The binder covers a patch of a DUF2442 domain-containing protein from Burkholderiaceae where β-strands meet neighboring loops and helices. This surface offers aromatic rings to lean against, charged side chains to pair with, and exposed backbone for hydrogen bonding.

Target sequence: MVITEEQVTAAEARMKKRVSQTPVARKAFFFQGNVVLVLSNGERFSFRPEQAQGLENARPDDLREIEISPLGDGLHFPALDADLSVPSLLRGVFGSKSWMRSHR

The binder is a nanobody, which starts as: EVQLVESGGGLVQPGRSLTLSCAASGFTVEHFLMGWYRQAPGKQRELVAAIDVFGTKYADSVKGRFTISRDNAKNSIYLQMNSLRPEDTALYYCARLFIIDDEIQALYWGQGTQVTVSS

Co-folded model of the target and the binder:
Amino acid sequence: MVITEEQVTAAEARMKKRVSQTPVARKAFFFQGNVVLVLSNGERFSFRPEQAQGLENARPDDLREIEISPLGDGLHFPALDADLSVPSLLRGVFGSKSWMRSHR
Amino acid sequence: EVQLVESGGGLVQPGRSLTLSCAASGFTVEHFLMGWYRQAPGKQRELVAAIDVFGTKYADSVKGRFTISRDNAKNSIYLQMNSLRPEDTALYYCARLFIIDDEIQALYWGQGTQVTVSS
Repeated sequence: MVITEEQVTAAEARMKKRVSQTPVARKAFFFQGNVVLVLSNGERFSFRPEQAQGLENARPDDLREIEISPLGDGLHFPALDADLSVPSLLRGVFGSKSWMRSHR
Repeated sequence: EVQLVESGGGLVQPGRSLTLSCAASGFTVEHFLMGWYRQAPGKQRELVAAIDVFGTKYADSVKGRFTISRDNAKNSIYLQMNSLRPEDTALYYCARLFIIDDEIQALYWGQGTQVTVSS
């Protein structure tokens, strides 16, 4: 069966619509050395604590509790009093603008 | 801008090996679920292999022959294909993946690299 150009374009359009929504965190937890986010669009995003501002010296016990903001766009780490932006993490930005400016 | 560039395809004889590469830009592969899809002539795209920081998954048809891997320093993933068969002939795509209803689906695709296994 030969897939037409129109069928391929339609499938791509359905993909883009489904994933065009701004993803938010549904779950966040620490597992096997990584902070793991389960996102609203079905993606899984993981990072090591030492990669992010405020978590550089985190111990596993400090990451046992991770709070997600009501809209799912923010993470709070109570034991470290640290905050991260989910949209920023997804763009590869692992610190606040203030932190980024001070680390030029 | 997210970009995925596949390379390493070619014409090979049955029983031989080939390594596919995928260079990513616009995001860091380490943090995402990544994988390889393939599309044989007249067939739909099918998942071949997936990788994240915790492990790998393979289609039954390639288990034991193909190995997916990641090189974070090069921001790349690879597909080592051993014991190639004519049935592996396909256009191979690198993809950034997501999961919906327990199904893995592609979010972003590369342009593909052709693998042809023929005498």

In the binder's first recognition loop, CDR1, H31 lies against target F45, F47 and F94. In CDR2, F54 covers target F31, Q32, N34 and V36. In CDR3, R96 forms a salt bridge with target E43. All structures and binding effects described here are computed, and only experiments could confirm them. Each design is built on the best one so far, the incumbent, and its mutations are kept only if it surpasses that incumbent.

## Design 1: positions 30 and 106

The first design changes E to T at position 30 and A to I at position 106. Binder E30 forms a salt bridge with target R48, while A106 grazes target M15.

The pair is expected to hurt, and no reliable binding geometry emerges. Losing the charge pair is a plausible cause, though the bulkier isoleucine could also contribute.

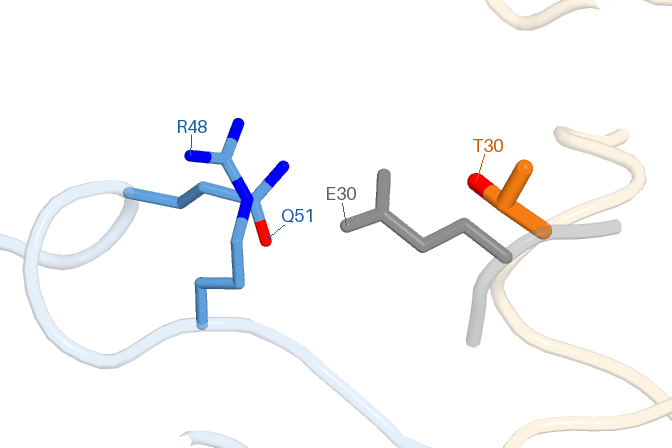
E to T at position 30, with the old side chain gray, the new one orange, and target R48 and Q51 blue. These views use one predicted model apiece and draw its polar contacts as dashes; the text goes by what most predictions agree on, which may be fewer bonds.

## Design 2: positions 53 and 107

The mutations are V to I at position 53 and L to Y at position 107, where the old residues rest on target N34 and V19, respectively.

This design comes out far behind in the prediction, with its placement uncertain. Both side chains grow, so crowding at either site may be responsible.

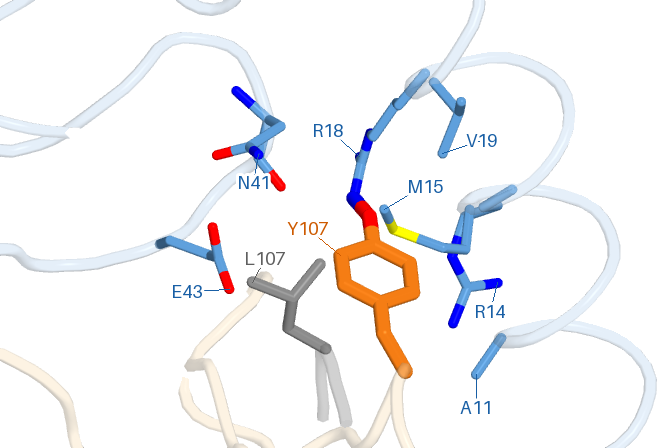
L to Y at position 107, with target M15, R18, V19 and E43.

## Design 3: positions 31 and 32

CDR1 receives H to E at position 31 and F to M at position 32. H31 touches target F45, F47 and F94 and hydrogen-bonds to the backbone of target S46; F32 lies against target E43 and F45.

The change is predicted to be very harmful. The new contacts cannot be trusted, but two rings are gone, and a carboxylate would probably be costly to strip of water among phenylalanines.

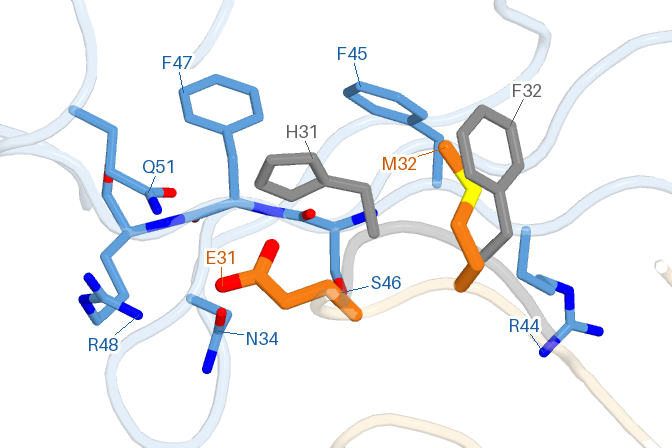
H to E at position 31 and F to M at position 32, overlaid on the earlier pose near target F45, S46 and F47.

## Design 4: positions 99 and 105

Here I to N at position 99 accompanies Q to W at position 105. I99 makes a backbone-to-backbone hydrogen bond with target G42, and Q105 has no lasting contact.

The design falls behind in the prediction and lacks a dependable pose. Asparagine could make the same backbone bond, so the cause may lie in how either mutation shapes the loop.

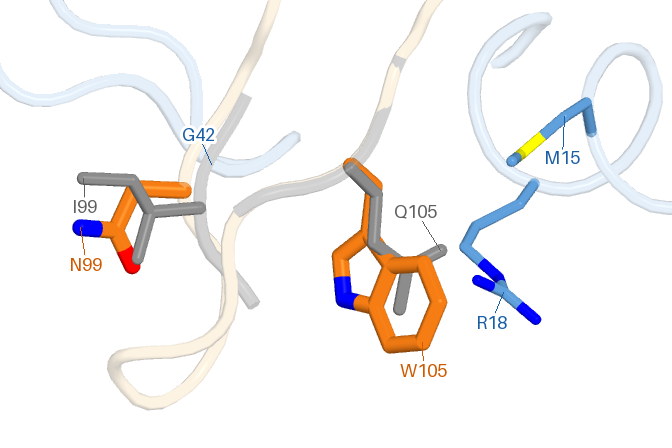
I to N at position 99 and Q to W at position 105, overlaid on the earlier pose near target M15, R18 and G42.

## Design 5: positions 53 and 105

This design changes V to P at position 53, which touches target N34, and Q to G at position 105, which has no regular partner.

The mutations are expected to help greatly, and the design becomes the incumbent. Binder P53 rests on target S46, which binder F54 now reaches too, while G105 stays unengaged. Proline may hold CDR2 in a favorable shape, although glycine could also ease strain in CDR3.

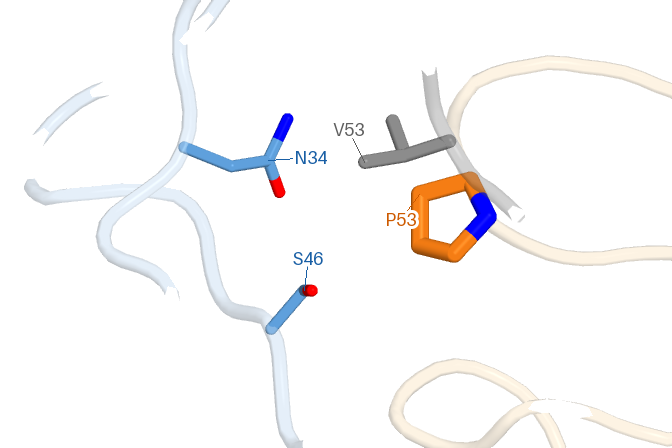
V to P at position 53, with target N34 and S46.

## Design 6: positions 96 and 98

CDR3 takes R to W at position 96 and F to L at position 98. R96 pairs with target E43, and F98 lies over target M15, G42 and E43.

The prediction puts this design far behind, without a credible arrangement of the complex. Tryptophan cannot replace the salt bridge, a likely cost, but leucine's share is unknown.

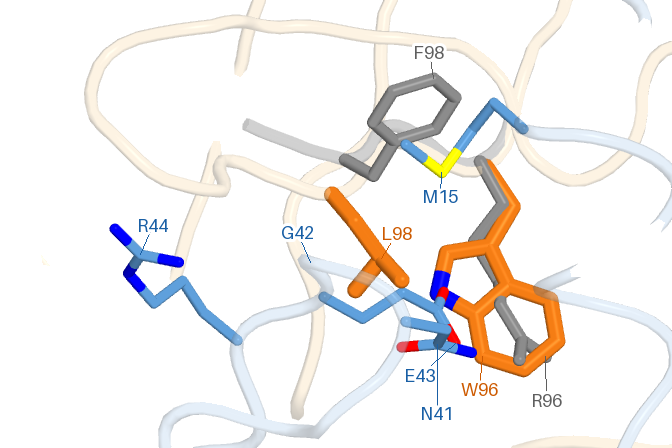
R to W at position 96 and F to L at position 98, overlaid on the earlier pose near target M15, G42 and E43.

## Design 7: positions 28 and 98

The mutations are T to P at position 28, which has no stable contact, and F to R at position 98, whose ring covers target M15, G42 and E43.

The pair is predicted to be helpful and is carried forward. The binder shifts: P28 meets target R91 and G92, and F32 reaches target L90. R98 keeps target G42 and E43, but both it and binder I100 leave target M15. The gain may reflect the added CDR1 packing, a positive charge near target E43, or both.

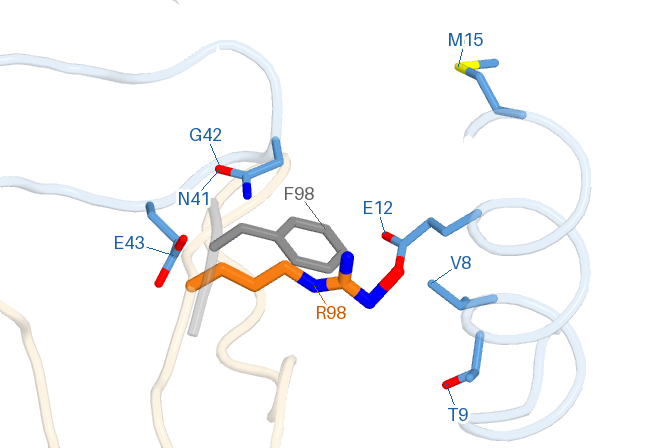
F to R at position 98, with target M15, N41, G42 and E43.

## Design 8: positions 100 and 107

Next come I to Q at position 100 and L to A at position 107. In the incumbent, I100 only brushes target N41 and G42, and L107 leans on target E43.

This design comes out ahead in the prediction and takes over as incumbent. Q100 hydrogen-bonds to the backbone of target N41, a residue that binder R98 now touches as well. Target E43 keeps contact with A107 but loses binder F32. Trimming hydrophobic bulk may suit this polar patch, though neither mutation can be credited alone.

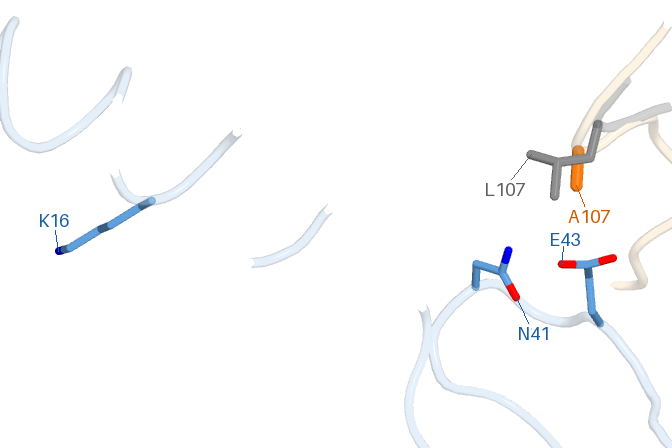
L to A at position 107, with target K16, N41 and E43.

## Design 9: positions 28 and 98

This design changes P to N at position 28 and R to D at position 98. P28 sits against target R91 and G92, and R98 against target N41, G42 and E43.

The combination is expected to hurt badly, and its position on the target is unresolved. Aspartate may be repelled by target E43, while asparagine gives up proline's rigidity.

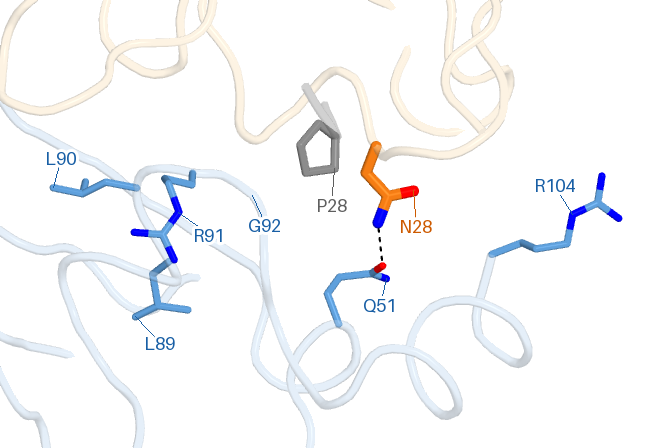
P to N at position 28, with target L90, R91 and G92.

## Design 10: positions 98 and 100

R to A at position 98 joins Q to K at position 100. R98 runs along target N41, G42 and E43, and Q100 bonds to the backbone of target N41.

Predicted binding is about the same, so the incumbent stays. In a shifted pose, A98 still touches target G42 and E43, while K100 merely skims target S40. Neither the arginine nor the glutamine's hydrogen bond appears essential.

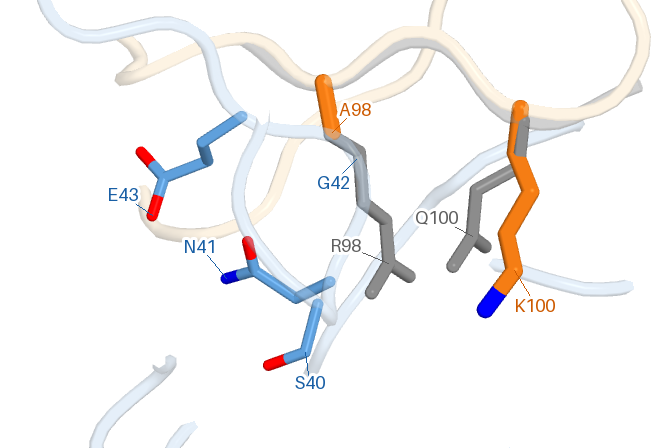
R to A at position 98 and Q to K at position 100, near target S40 to E43, with the old binder overlaid on the new pose.

## Design 11: positions 30 and 33

The mutations are E to H at position 30 and L to Y at position 33. In the incumbent, E30 hydrogen-bonds to target Q51, and L33 just reaches target R44.

Together they are predicted to be harmful. H30 only grazes target Q51, and Y33 gains no firmer hold on target R44. The lost hydrogen bond is the likeliest explanation.

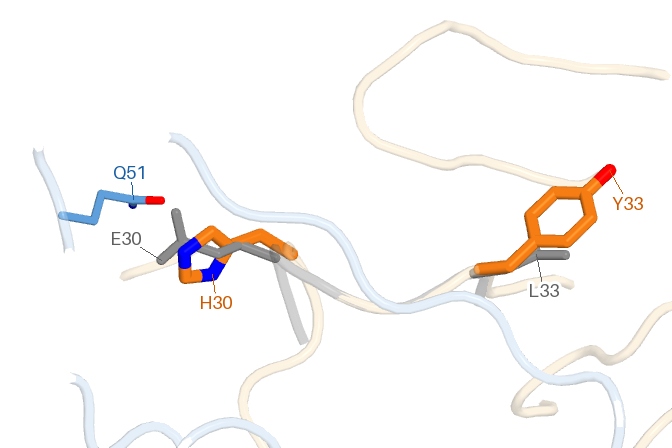
E to H at position 30 and L to Y at position 33, with target Q51.

## Design 12: positions 27 and 107

Here F to I at position 27 accompanies A to Y at position 107. F27 lightly touches target L90, and A107 rests on target E43.

The design comes out behind in the prediction. I27 remains marginal, while Y107 touches target V19, N41 and E43 and hydrogen-bonds to that asparagine. As the binder moves, F32 regains target E43 and R98 loses target N41. These richer contacts do not explain the setback.

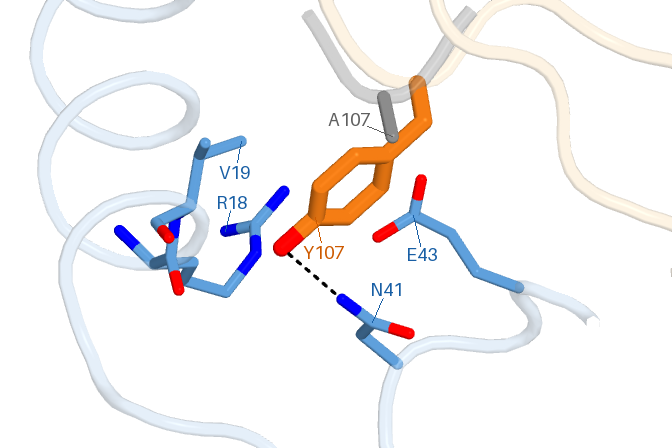
A to Y at position 107, near target V19, N41 and E43, with the old binder overlaid on the new pose.

## Design 13: positions 28 and 32

CDR1 takes P to A at position 28 and F to Y at position 32. P28 contacts target R91 and G92, and F32 spans target F45 and L90.

These mutations are expected to hurt. The pose moves, A28 has no lasting partner, and Y32 retains only target F45. Binder F54 also loses target S46, and R98 loses target N41. Either mutation may unsettle CDR1, with effects that spread across the interface.

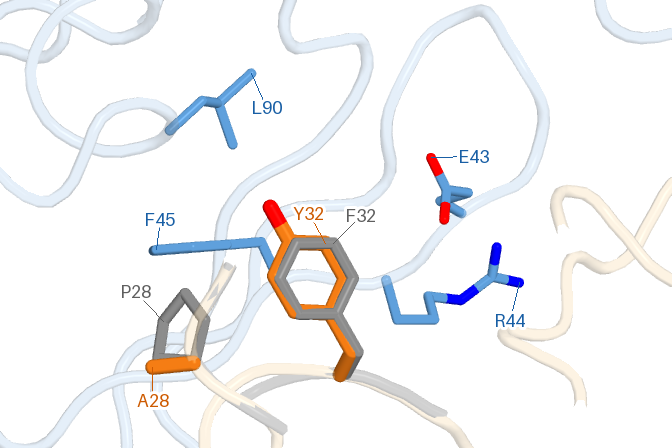
P to A at position 28 and F to Y at position 32, with target F45 and L90 and the old binder overlaid on the new pose.

## Design 14: positions 30 and 32

This design combines E to F at position 30 with F to Y at position 32. E30 bonds to target Q51, and F32 lies against target F45 and L90.

It trails the incumbent in the prediction. F30 finds no stable contact, while Y32 keeps target F45 and hydrogen-bonds to the backbone of target L90. In the altered pose, binder W109 meets target M15 and R98 leaves target N41. The new contacts apparently fail to repay those lost.

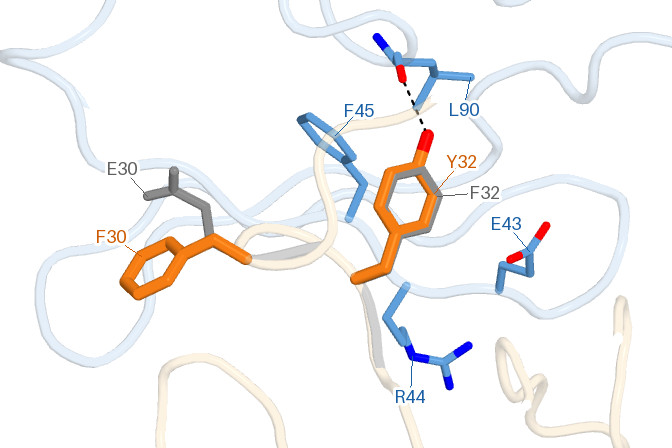
E to F at position 30 and F to Y at position 32, with target F45 and L90 and the old binder overlaid on the new pose.

## Design 15: positions 31 and 96

The mutations are H to T at position 31 and R to K at position 96. H31 sits among target F45, F47 and F94 and bonds to target S46; R96 pairs with target E43.

The prediction is strongly unfavorable and yields no trustworthy pose. Threonine probably cannot fill the ring's place, and lysine, though still positive, may miss arginine's reach and bonding geometry.

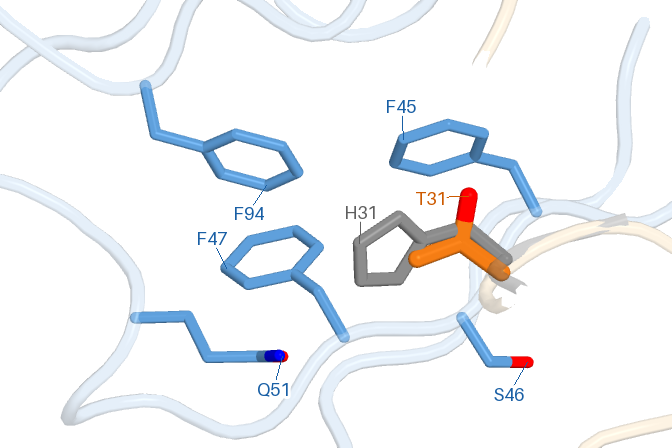
H to T at position 31, overlaid on the earlier pose near target F45, S46, F47 and F94.

## Design 16: positions 98 and 100

R to A at position 98 now comes with Q to I at position 100. R98 touches target N41, G42 and E43, and Q100 bonds to the backbone of target N41.

The pair is predicted to be harmless but no better, and is not kept. The binder shifts, with A98 on target G42 and E43 and I100 brushing target R14, R18, N41 and G42. Since isoleucine returns without evident cost, design 8 may owe more to A107, although the change at position 98 clouds the comparison.

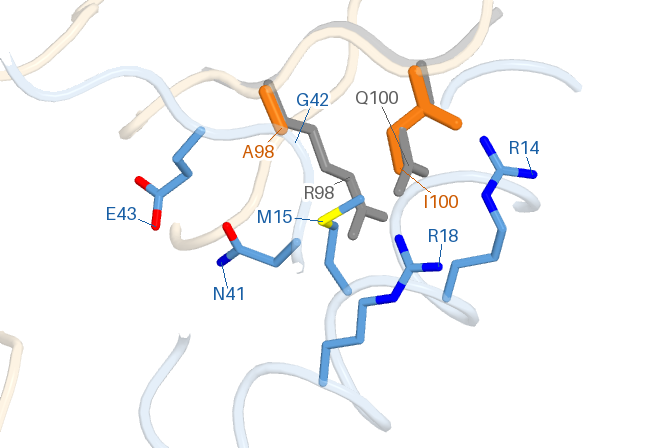
R to A at position 98 and Q to I at position 100, near target R18, N41, G42 and E43, with the old binder overlaid on the new pose.

## Design 17: positions 107 and 108

This design changes A to N at position 107 and Y to V at position 108. A107 rests on target E43, and Y108 skims target Q21 and E43.

It comes out about level in the prediction, leaving the incumbent in place. N107 hydrogen-bonds to target E43 and the backbone of target N41, and V108 stays peripheral. Binder R96 gains packing against target E43, while R98 loses target N41. The new bonds may only replace those otherwise made with water.

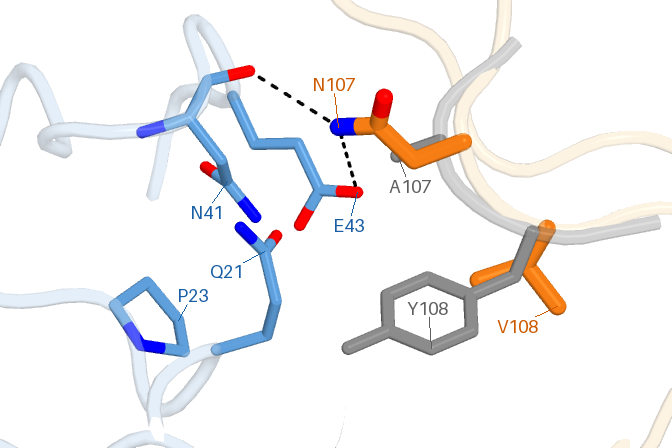
A to N at position 107 and Y to V at position 108, with target Q21, P23, N41 and E43.

## What the target wants

Design 8 is the best overall, far ahead of the start in the prediction. It carries the new binder residues P28, P53, R98, Q100, G105 and A107.

Final sequence: EVQLVESGGGLVQPGRSLTLSCAASGFPVEHFLMGWYRQAPGKQRELVAAIDPFGTKYADSVKGRFTISRDNAKNSIYLQMNSLRPEDTALYYCARLRIQDDEIGAAYWGQGTQVTVSS

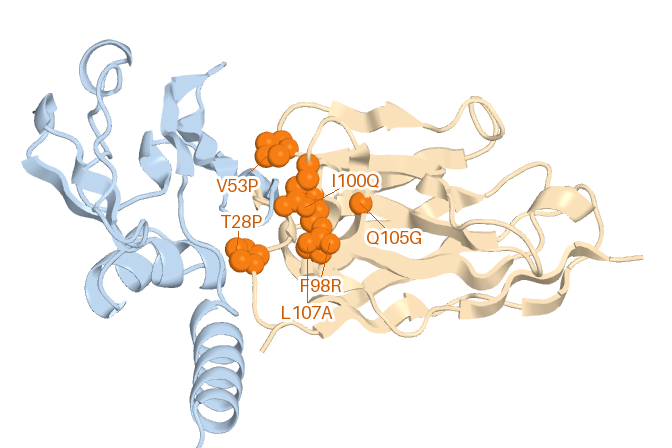
The final complex, with the target pale blue, the binder pale orange, and side chains that differ from the start as orange spheres.

The predictions favor a binder that hydrogen-bonds to the backbone of target S46 and G42, through H31 and I99, and covers the nearby aromatic surface with the rings of H31, F32 and F54. They also favor arginine at binder position 96 opposite target E43, and glutamate at position 30 for target Q51. Prolines at positions 28 and 53 appear to add compact, rigid packing, though all mutations come in pairs, so individual roles remain inferences.

Elsewhere in the binder, position 98 accepts arginine or alanine, position 100 tolerates varied chemistry, and position 107 seems best kept small. The predictions argue against acidic residues at positions 31 and 98, tyrosine at 32 or 107, and replacing E30, H31 or R96. They favor preserving this core over simply adding contacts around it.